The target is a DUF2794 domain-containing protein from Alphaproteobacteria.

Target sequence: MNVVMLHQRQDARLERFELQTLLGIYGQMVARGVWKDYALNMTGQEARFAVFRKFGEAPQFSIVKNPKLAKRQGAWALLNQEGLVLKRAHDFHIIAKHLRQQGERLEKRRRA

Starting binder: DHATVSFPVASPGGNHIVITLDIEFPKGASEKEKRKIVRAELEKNKDIIELAYEMWAEAAKKEEQ

Modelled complex:
Amino acid sequence: MNVVMLHQRQDARLERFELQTLLGIYGQMVARGVWKDYALNMTGQEARFAVFRKFGEAPQFSIVKNPKLAKRQGAWALLNQEGLVLKRAHDFHIIAKHLRQQGERLEKRRRA
Amino acid sequence: DHATVSFPVASPGGNHIVITLDIEFPKGASEKEKRKIVRAELEKNKDIIELAYEMWAEAAKKEEQ
């Protein structure tokens, strides 16, 4: 018999739509040569989607979904390579837009 | 006590994906109970894991053309 006292009230999982959106951005940036690899980590408390120039380096950006923060600054965070929070949001579409913008900024930097 | 279940895959073009589930077990769980919990977690995440693999494979396939 399993003893589960802390419950499973809210698992931190990406919904299908959320993953489709993030992987769509990833694929566009792969085609442009910006990102190559990604990682998806799921625990009972958070889900992480990280994009990499390549494995072996720290991820360039990470998106974290943590439902416990939904009533505070929002369940979504975008982190940079140092792990600093660049943006928090309640709305997934806001965080996805910021990830896309970061990928486009990296692409433009190569032209400067 | 916990388990990490990882699904690393690489394409011929060098794109990599890793999907990781971190699963905690109740203290004192038997091996039978642990296997049950792992199966339940895989089933809960099956659709997401399949989608992640499919979209990655499509991106990798296009890159090879």
């Amino acid at each position: 018999m399993n003893v589960v006292m802390l419950h499973q009230r809210q698992d931190a999982r990406l919904e299908r739509f959320e993953l489709q959106t993030l992987l769509g951005i990833y694929g566009q940036m792969v085609a442009r040569g910006v990102w190559k690899d990604y990682a998806l980590n799921m625990t009972g408390q958070e889900a992480r989607f990280a994009v990499f120039r390549k494995f072996g380096e720290a991820p360039q950006f990470s998106i974290v979904k943590n439902p416990k923060l939904a009533k505070r600054q929002g369940a979504w965070a975008l982190l940079n390579q140092e792990g600093l929070v660049l943006k928090r949001a309640h709305d997934f579409h806001i965080i996805a837009k910021h990830l896309r913008q970061q990928g486009e900024r990296l692409e433009k930097r190569r032209r400067a | 006590d916990h388990a990490t279940v990882s699904f690393p895959v690489a394409s011929p073009g060098g794109n990599h994906i890793v999907i990781t589930l971190d699963i905690e077990f109740p203290k004192g769980a038997s091996e039978k109970e642990k296997r049950k919990i792992v199966r339940a977690e895989l089933e809960k995440n099956k659709d997401i894991i399949e989608l992640a693999y499919e979209m990655w494979a499509e991106a990798a396939k296009k890159e090879e053309q």

All structures here were modelled, and every binding outcome is a prediction drawn from them rather than a measurement.

## Mutant 1: positions 16 and 20

We begin on the binder's second strand, with H to R at position 16 and T to W at position 20. This mutant was predicted to bind far worse than the start, our first reference. Both original residues had paired backbone to backbone with a target strand, and H16 had also hydrogen-bonded to target D37. The mutant could not be placed reliably, and neither swap could be blamed alone.

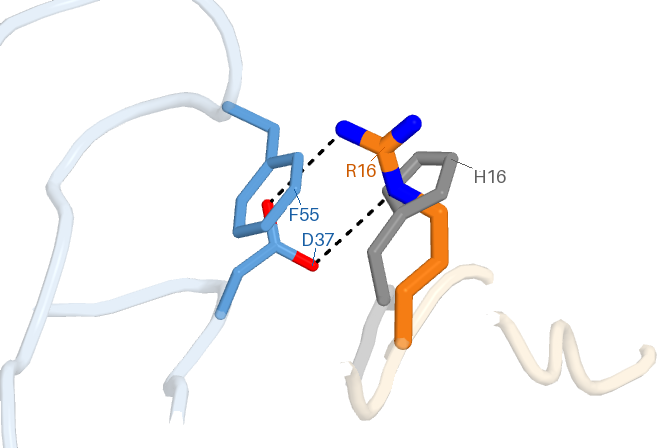
H to R at position 16 near target D37 and F55, with the old side chain gray, the new one orange and target residues blue. Dashes in these pictures mark polar contacts in a single prediction; the description keeps to bonds found in a majority of the models.

## Mutant 2: position 47

On the binder's helix, D to L at position 47 came out far behind in the prediction. The aspartate had only grazed target R16, yet with leucine the model found no convincing complex. Losing a negative charge near arginine may have mattered, but so faint a contact hardly explained the drop.

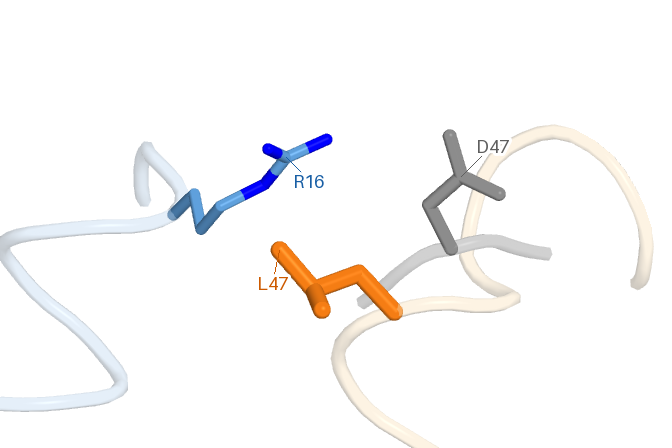
D to L at position 47, beside target R16.

## Mutant 3: positions 33 and 51

Two helix swaps, E to D at position 33 and L to V at position 51, underperformed in silico. Binder E33 had no lasting partner on the target, whereas L51 had rested against R16, L19 and Q20 of a target helix. Valine's shorter reach was a plausible cause, though the swaps came together and the mutant's placement was uncertain.

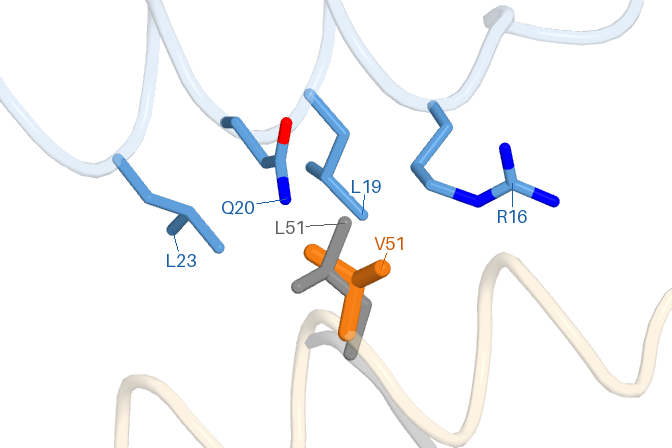
L to V at position 51, with target R16, L19, Q20 and L23.

## Mutant 4: positions 15 and 22

Back on the strand, N to H at position 15 and D to V at position 22 were predicted to bind better, and this mutant became the reference. Binder N15 had hydrogen-bonded to the backbone of target K36, while histidine lay against that residue instead. Valine kept the backbone pairing with target M42 and the contact with T43, and it generally suits strands better than aspartate does. Elsewhere, binder T20 gained a hydrogen bond to target N41, and binder G13 lost one to K36. Either swap could have supplied the gain.

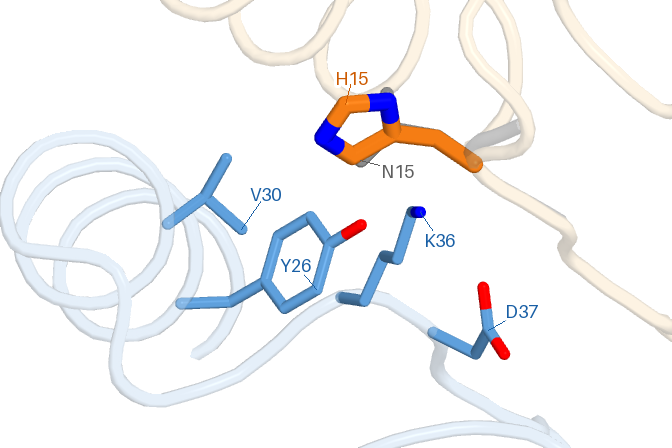
N to H at position 15, among target Y26, V30, K36 and D37.

## Mutant 5: positions 21 and 52

With L to M at position 21 and A to L at position 52, the design was far less likely to bind, by the model. On the binder's strand, L21 had met target M42, and on its helix, the backbone of A52 had hydrogen-bonded to target Y38. No dependable structure emerged to show which change was harmful.

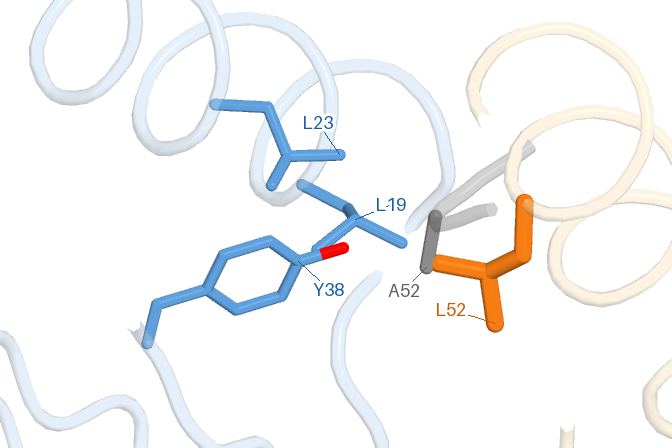
A to L at position 52, with target L19, L23 and Y38.

## Mutant 6: positions 51 and 56

Next came L to S at position 51 and W to F at position 56, which underperformed badly in silico. Binder L51 had covered target R16, L19 and Q20, while W56 had leaned on target Y26 and Y38. Both swaps removed nonpolar surface from the helix, which may be why the model could no longer seat the binder with confidence.

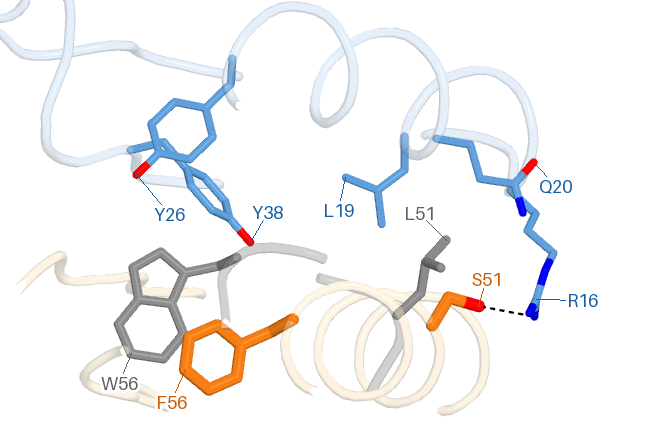
L to S at position 51 and W to F at position 56, with target R16, L19, Q20, Y26 and Y38.

## Mutant 7: position 52

Taken alone, A to L at position 52 fell far behind in the prediction, so it could do the damage without the swap at 21. Again no trustworthy complex formed. Alanine's backbone bond to target Y38 implied a close approach, probably too close to admit a leucine.

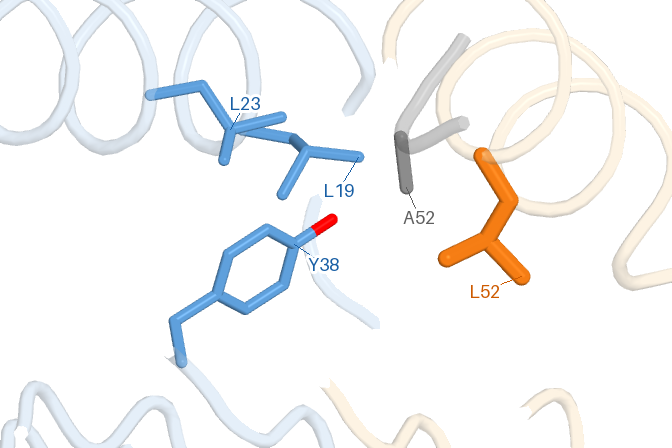
A to L at position 52, laid onto the earlier design's pose, with target L19, L23 and Y38.

## Mutant 8: positions 45 and 55

The helix swaps N to Y at position 45 and M to S at position 55 were expected to reduce affinity. Tyrosine pressed against target R13 and M42, which asparagine had only brushed. Serine kept methionine's contact with target L23 but no longer reached Q20. The lost packing, the added ring or both may have been costly.

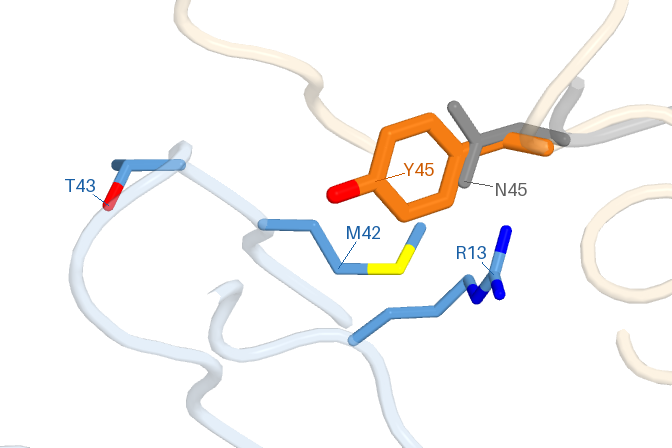
N to Y at position 45, beside target R13, M42 and T43.

## Mutant 9: position 52

A to G at position 52 came out far ahead in the prediction and gave us a new reference. The backbone bond to target Y38 remained, although binder H16 and T20 lost side-chain hydrogen bonds to target D37 and N41, so the contacts alone did not explain the gain. But notice the order: glycine, then alanine, then leucine. Glycine usually destabilizes a helix, yet here having no side chain probably let the two surfaces fit more closely.

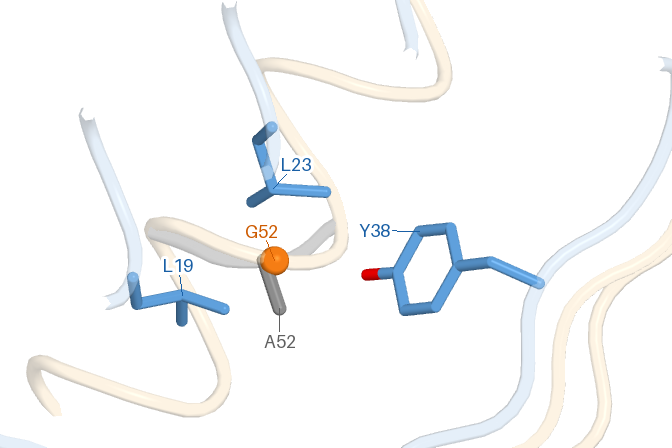
A to G at position 52, facing target L19, L23 and Y38.

## Mutant 10: position 17

On the strand, I to A at position 17 outperformed the reference in silico and was carried forward. Alanine still touched target Y38, as isoleucine had. Binder H16 regained its hydrogen bond to target D37, while binder I48 lost touch with target M42. A smaller side chain may have eased crowding around the tyrosine.

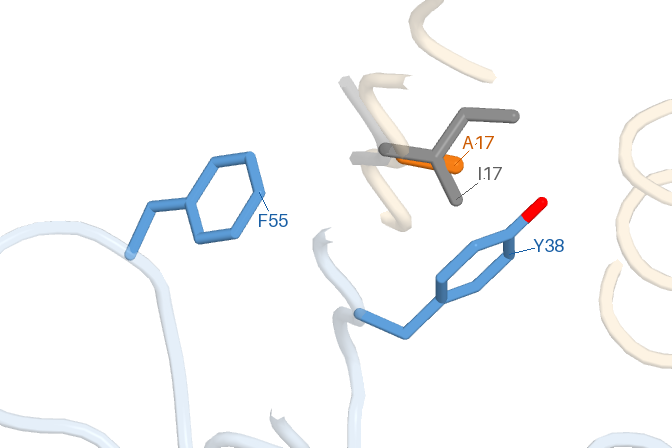
I to A at position 17, with target Y38 and F55.

## Mutant 11: positions 20 and 48

Combining T to W at position 20 with I to Y at position 48 gave a design predicted to bind far worse. Binder T20 had paired with the backbone of target L40 and M42, and I48 had nestled against target R16 and L19. Either large ring might have obstructed the fit, but the model offered no credible arrangement. Tryptophan at 20 had now featured in two large losses, never alone.

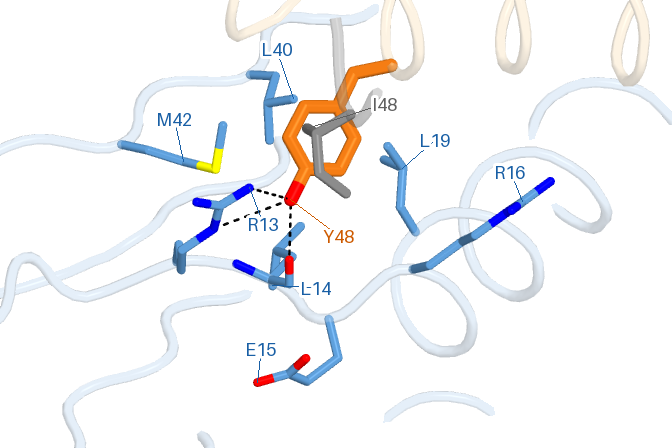
I to Y at position 48, among target R13, L14, E15, R16, L19, L40 and M42.

## Mutant 12: positions 19 and 44

I to V at position 19 with K to I at position 44 was expected to reduce affinity sharply. Valine still met target L40, but isoleucine scarcely reached target R13, where the long lysine had rested. The binder shifted, gaining hydrogen bonds to target Y26 and N41 while losing those from H16 to target D37 and from G52 to target Y38. That shift may have been the cost, whichever swap caused it.

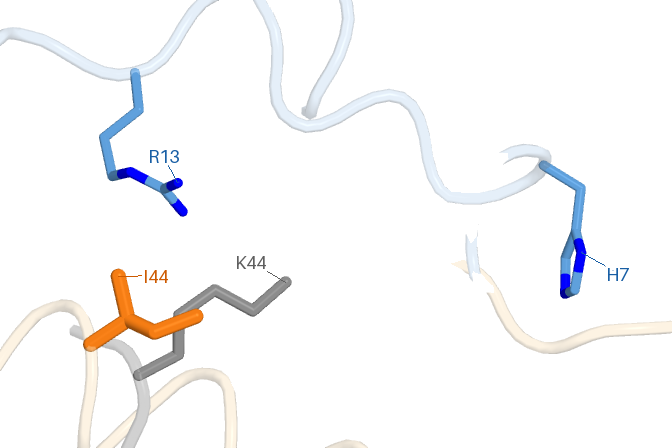
K to I at position 44, near target H7 and R13.

## Mutant 13: position 16

H to K at position 16 came out about level in the prediction, and the reference stayed. Lysine lost histidine's side-chain hydrogen bond to target D37, but kept the backbone bonds to D37 and Y38 and still lay against D37 and F55. That suggested the backbone and packing mattered most here.

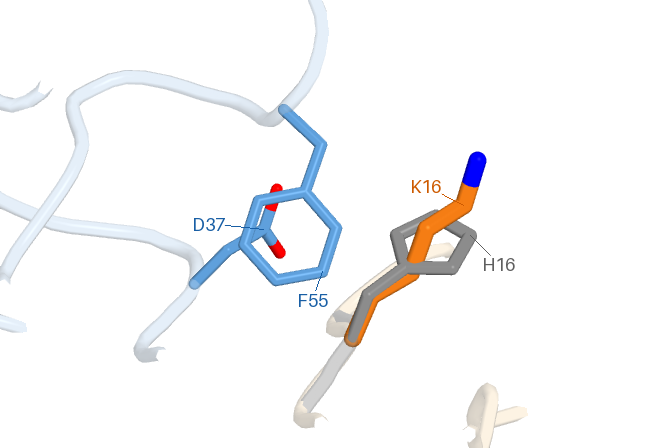
H to K at position 16, with target D37 and F55.

## Mutant 14: positions 16 and 22

H to R at position 16 plus V to D at position 22 left predicted binding about the same, and neither was kept. Arginine made the same contacts as lysine, and aspartate preserved valine's with target M42 and T43. In hindsight, this pointed toward position 20 for the loss in mutant 1 and position 15 for the gain in mutant 4, although the backgrounds differed.

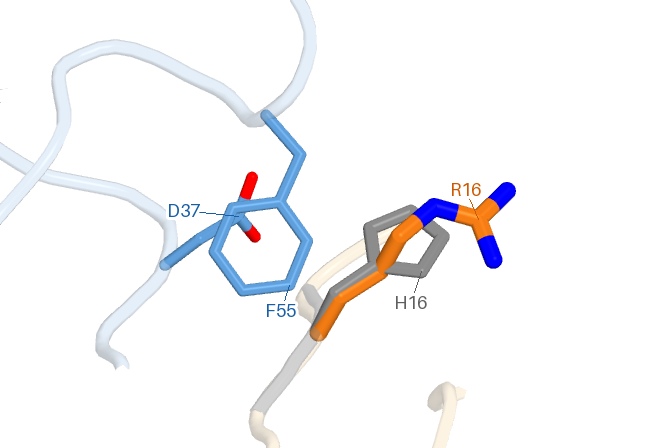
H to R at position 16, beside target D37 and F55.

## Mutant 15: position 45

By the model, N to F at position 45 made binding far less likely. Asparagine had skimmed target R13 and M42, whereas phenylalanine settled on M42 alone. Binder I48 also lost target R16, but that had happened in neutral mutants too. Taken with the earlier tyrosine, the result suggested that an aromatic ring was unwelcome beside this charged target loop.

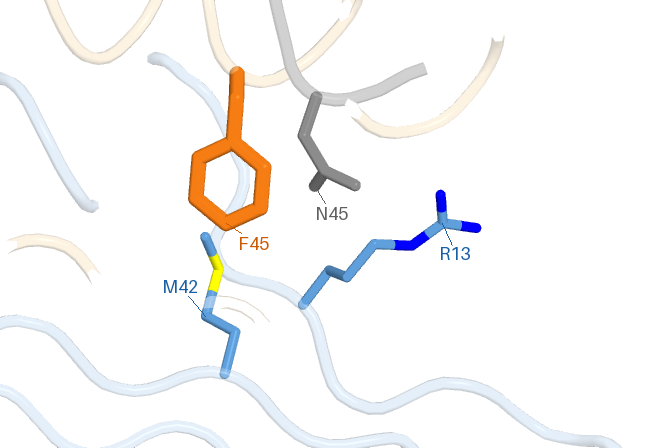
N to F at position 45, with target R13 and M42.

## Mutant 16: positions 9 and 24

V to F at position 9 and E to H at position 24 were together expected to enhance affinity, and both entered the reference. On the binder's first strand, phenylalanine just reached target Y38, where valine had made no stable contact. On the second, histidine hydrogen-bonded to the backbone of target T43, replacing glutamate's glancing contact with Q45. Binder K44 and N45 gained hydrogen bonds to target R13, while H16 lost one to target D37. The new bonds may have secured that end of the interface, but neither swap was tested alone.

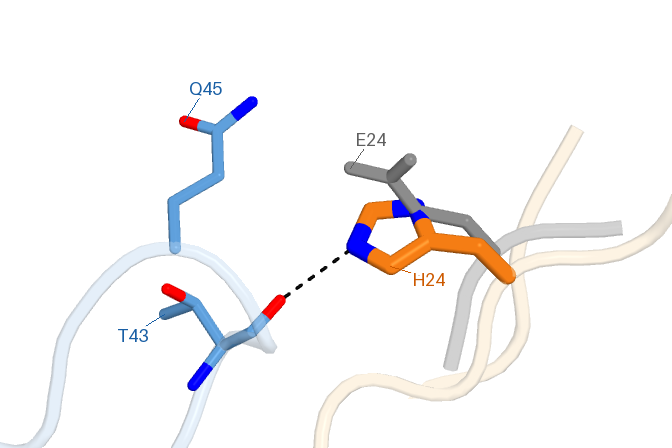
E to H at position 24, near target T43 and Q45.

## Mutant 17: position 47

D to A at position 47 roughly matched the reference in silico and was not adopted. Alanine grazed target R16 as aspartate had, though binder N45 lost its bond to target R13. The negative charge thus seemed dispensable, at least in this background, leaving leucine's earlier result unexplained.

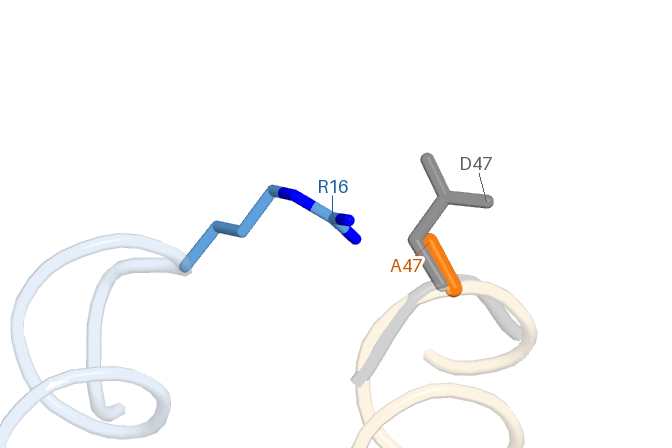
D to A at position 47, beside target R16.

## Mutant 18: positions 18 and 41

The prediction hardly moved with V to I at position 18 and E to G at position 41, so the reference stood. Isoleucine preserved valine's backbone pairing with target Y38 and L40 and its contacts with A39 and F55. Position 41, on the binder's helix, made no sustained target contact either way.

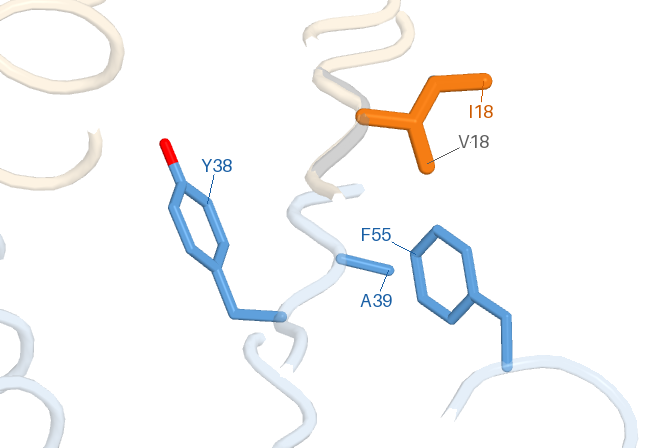
V to I at position 18, with target Y38, A39 and F55.

## Mutant 19: positions 18 and 59

V to L at position 18 with A to Q at position 59 landed far behind in the prediction. Leucine kept the strand pairing but lost target A39. On the helix, glutamine brushed only target V30, where alanine had also brushed Y26 and G27. Some contacts appeared elsewhere, but binder G52, M55 and W56 lost theirs with target Y38, Q20 and Y26, respectively. Leucine's different branching or glutamine's bulk may have disturbed the fit.

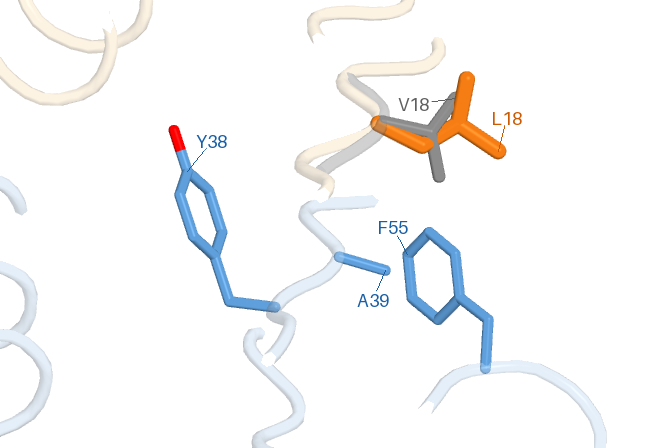
V to L at position 18, against target Y38, A39 and F55.

## The design and its target

The best design overall was mutant 16, predicted to bind far better than the start, with a confidently modelled interface. It carried F9, H15, A17, V22, H24 and G52.

Final binder: DHATVSFPFASPGGHHAVITLVIHFPKGASEKEKRKIVRAELEKNKDIIELGYEMWAEAAKKEEQ

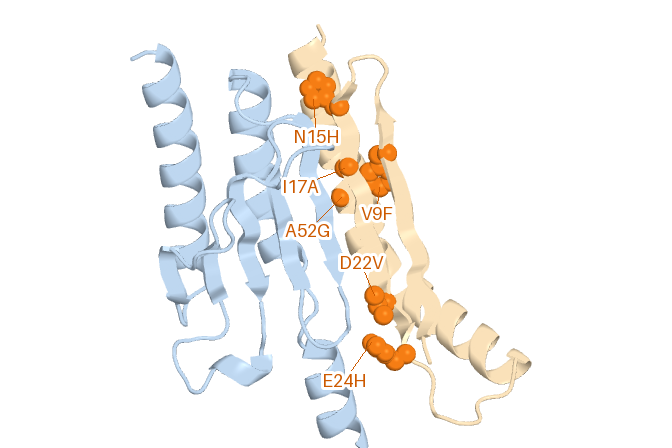
The whole final complex, with the target pale blue, the binder pale orange and side chains that differ from the start as orange spheres.

So what did this target want? The predictions favored a binder strand, positions 16 to 22, paired along the backbone of target Y38, L40 and M42. Position 16 accepted histidine, lysine or arginine, and 18 suited the beta-branched valine or isoleucine. Flanking histidines at 15 and 24 each arrived in a favorable pair of swaps.

The clearest preference was for small residues facing target Y38: glycine at 52 and alanine at 17. Around them, the favored helix kept hydrophobic I48, L51, M55 and W56 against the target's helix, with K44 and N45 meeting target R13.

The predictions argued directly against leucine at 47 or 52 and phenylalanine at 45. With less certainty, because those swaps came in pairs, they also argued against large rings at 20 or 48 and against shrinking the side chains at 51, 55 or 56.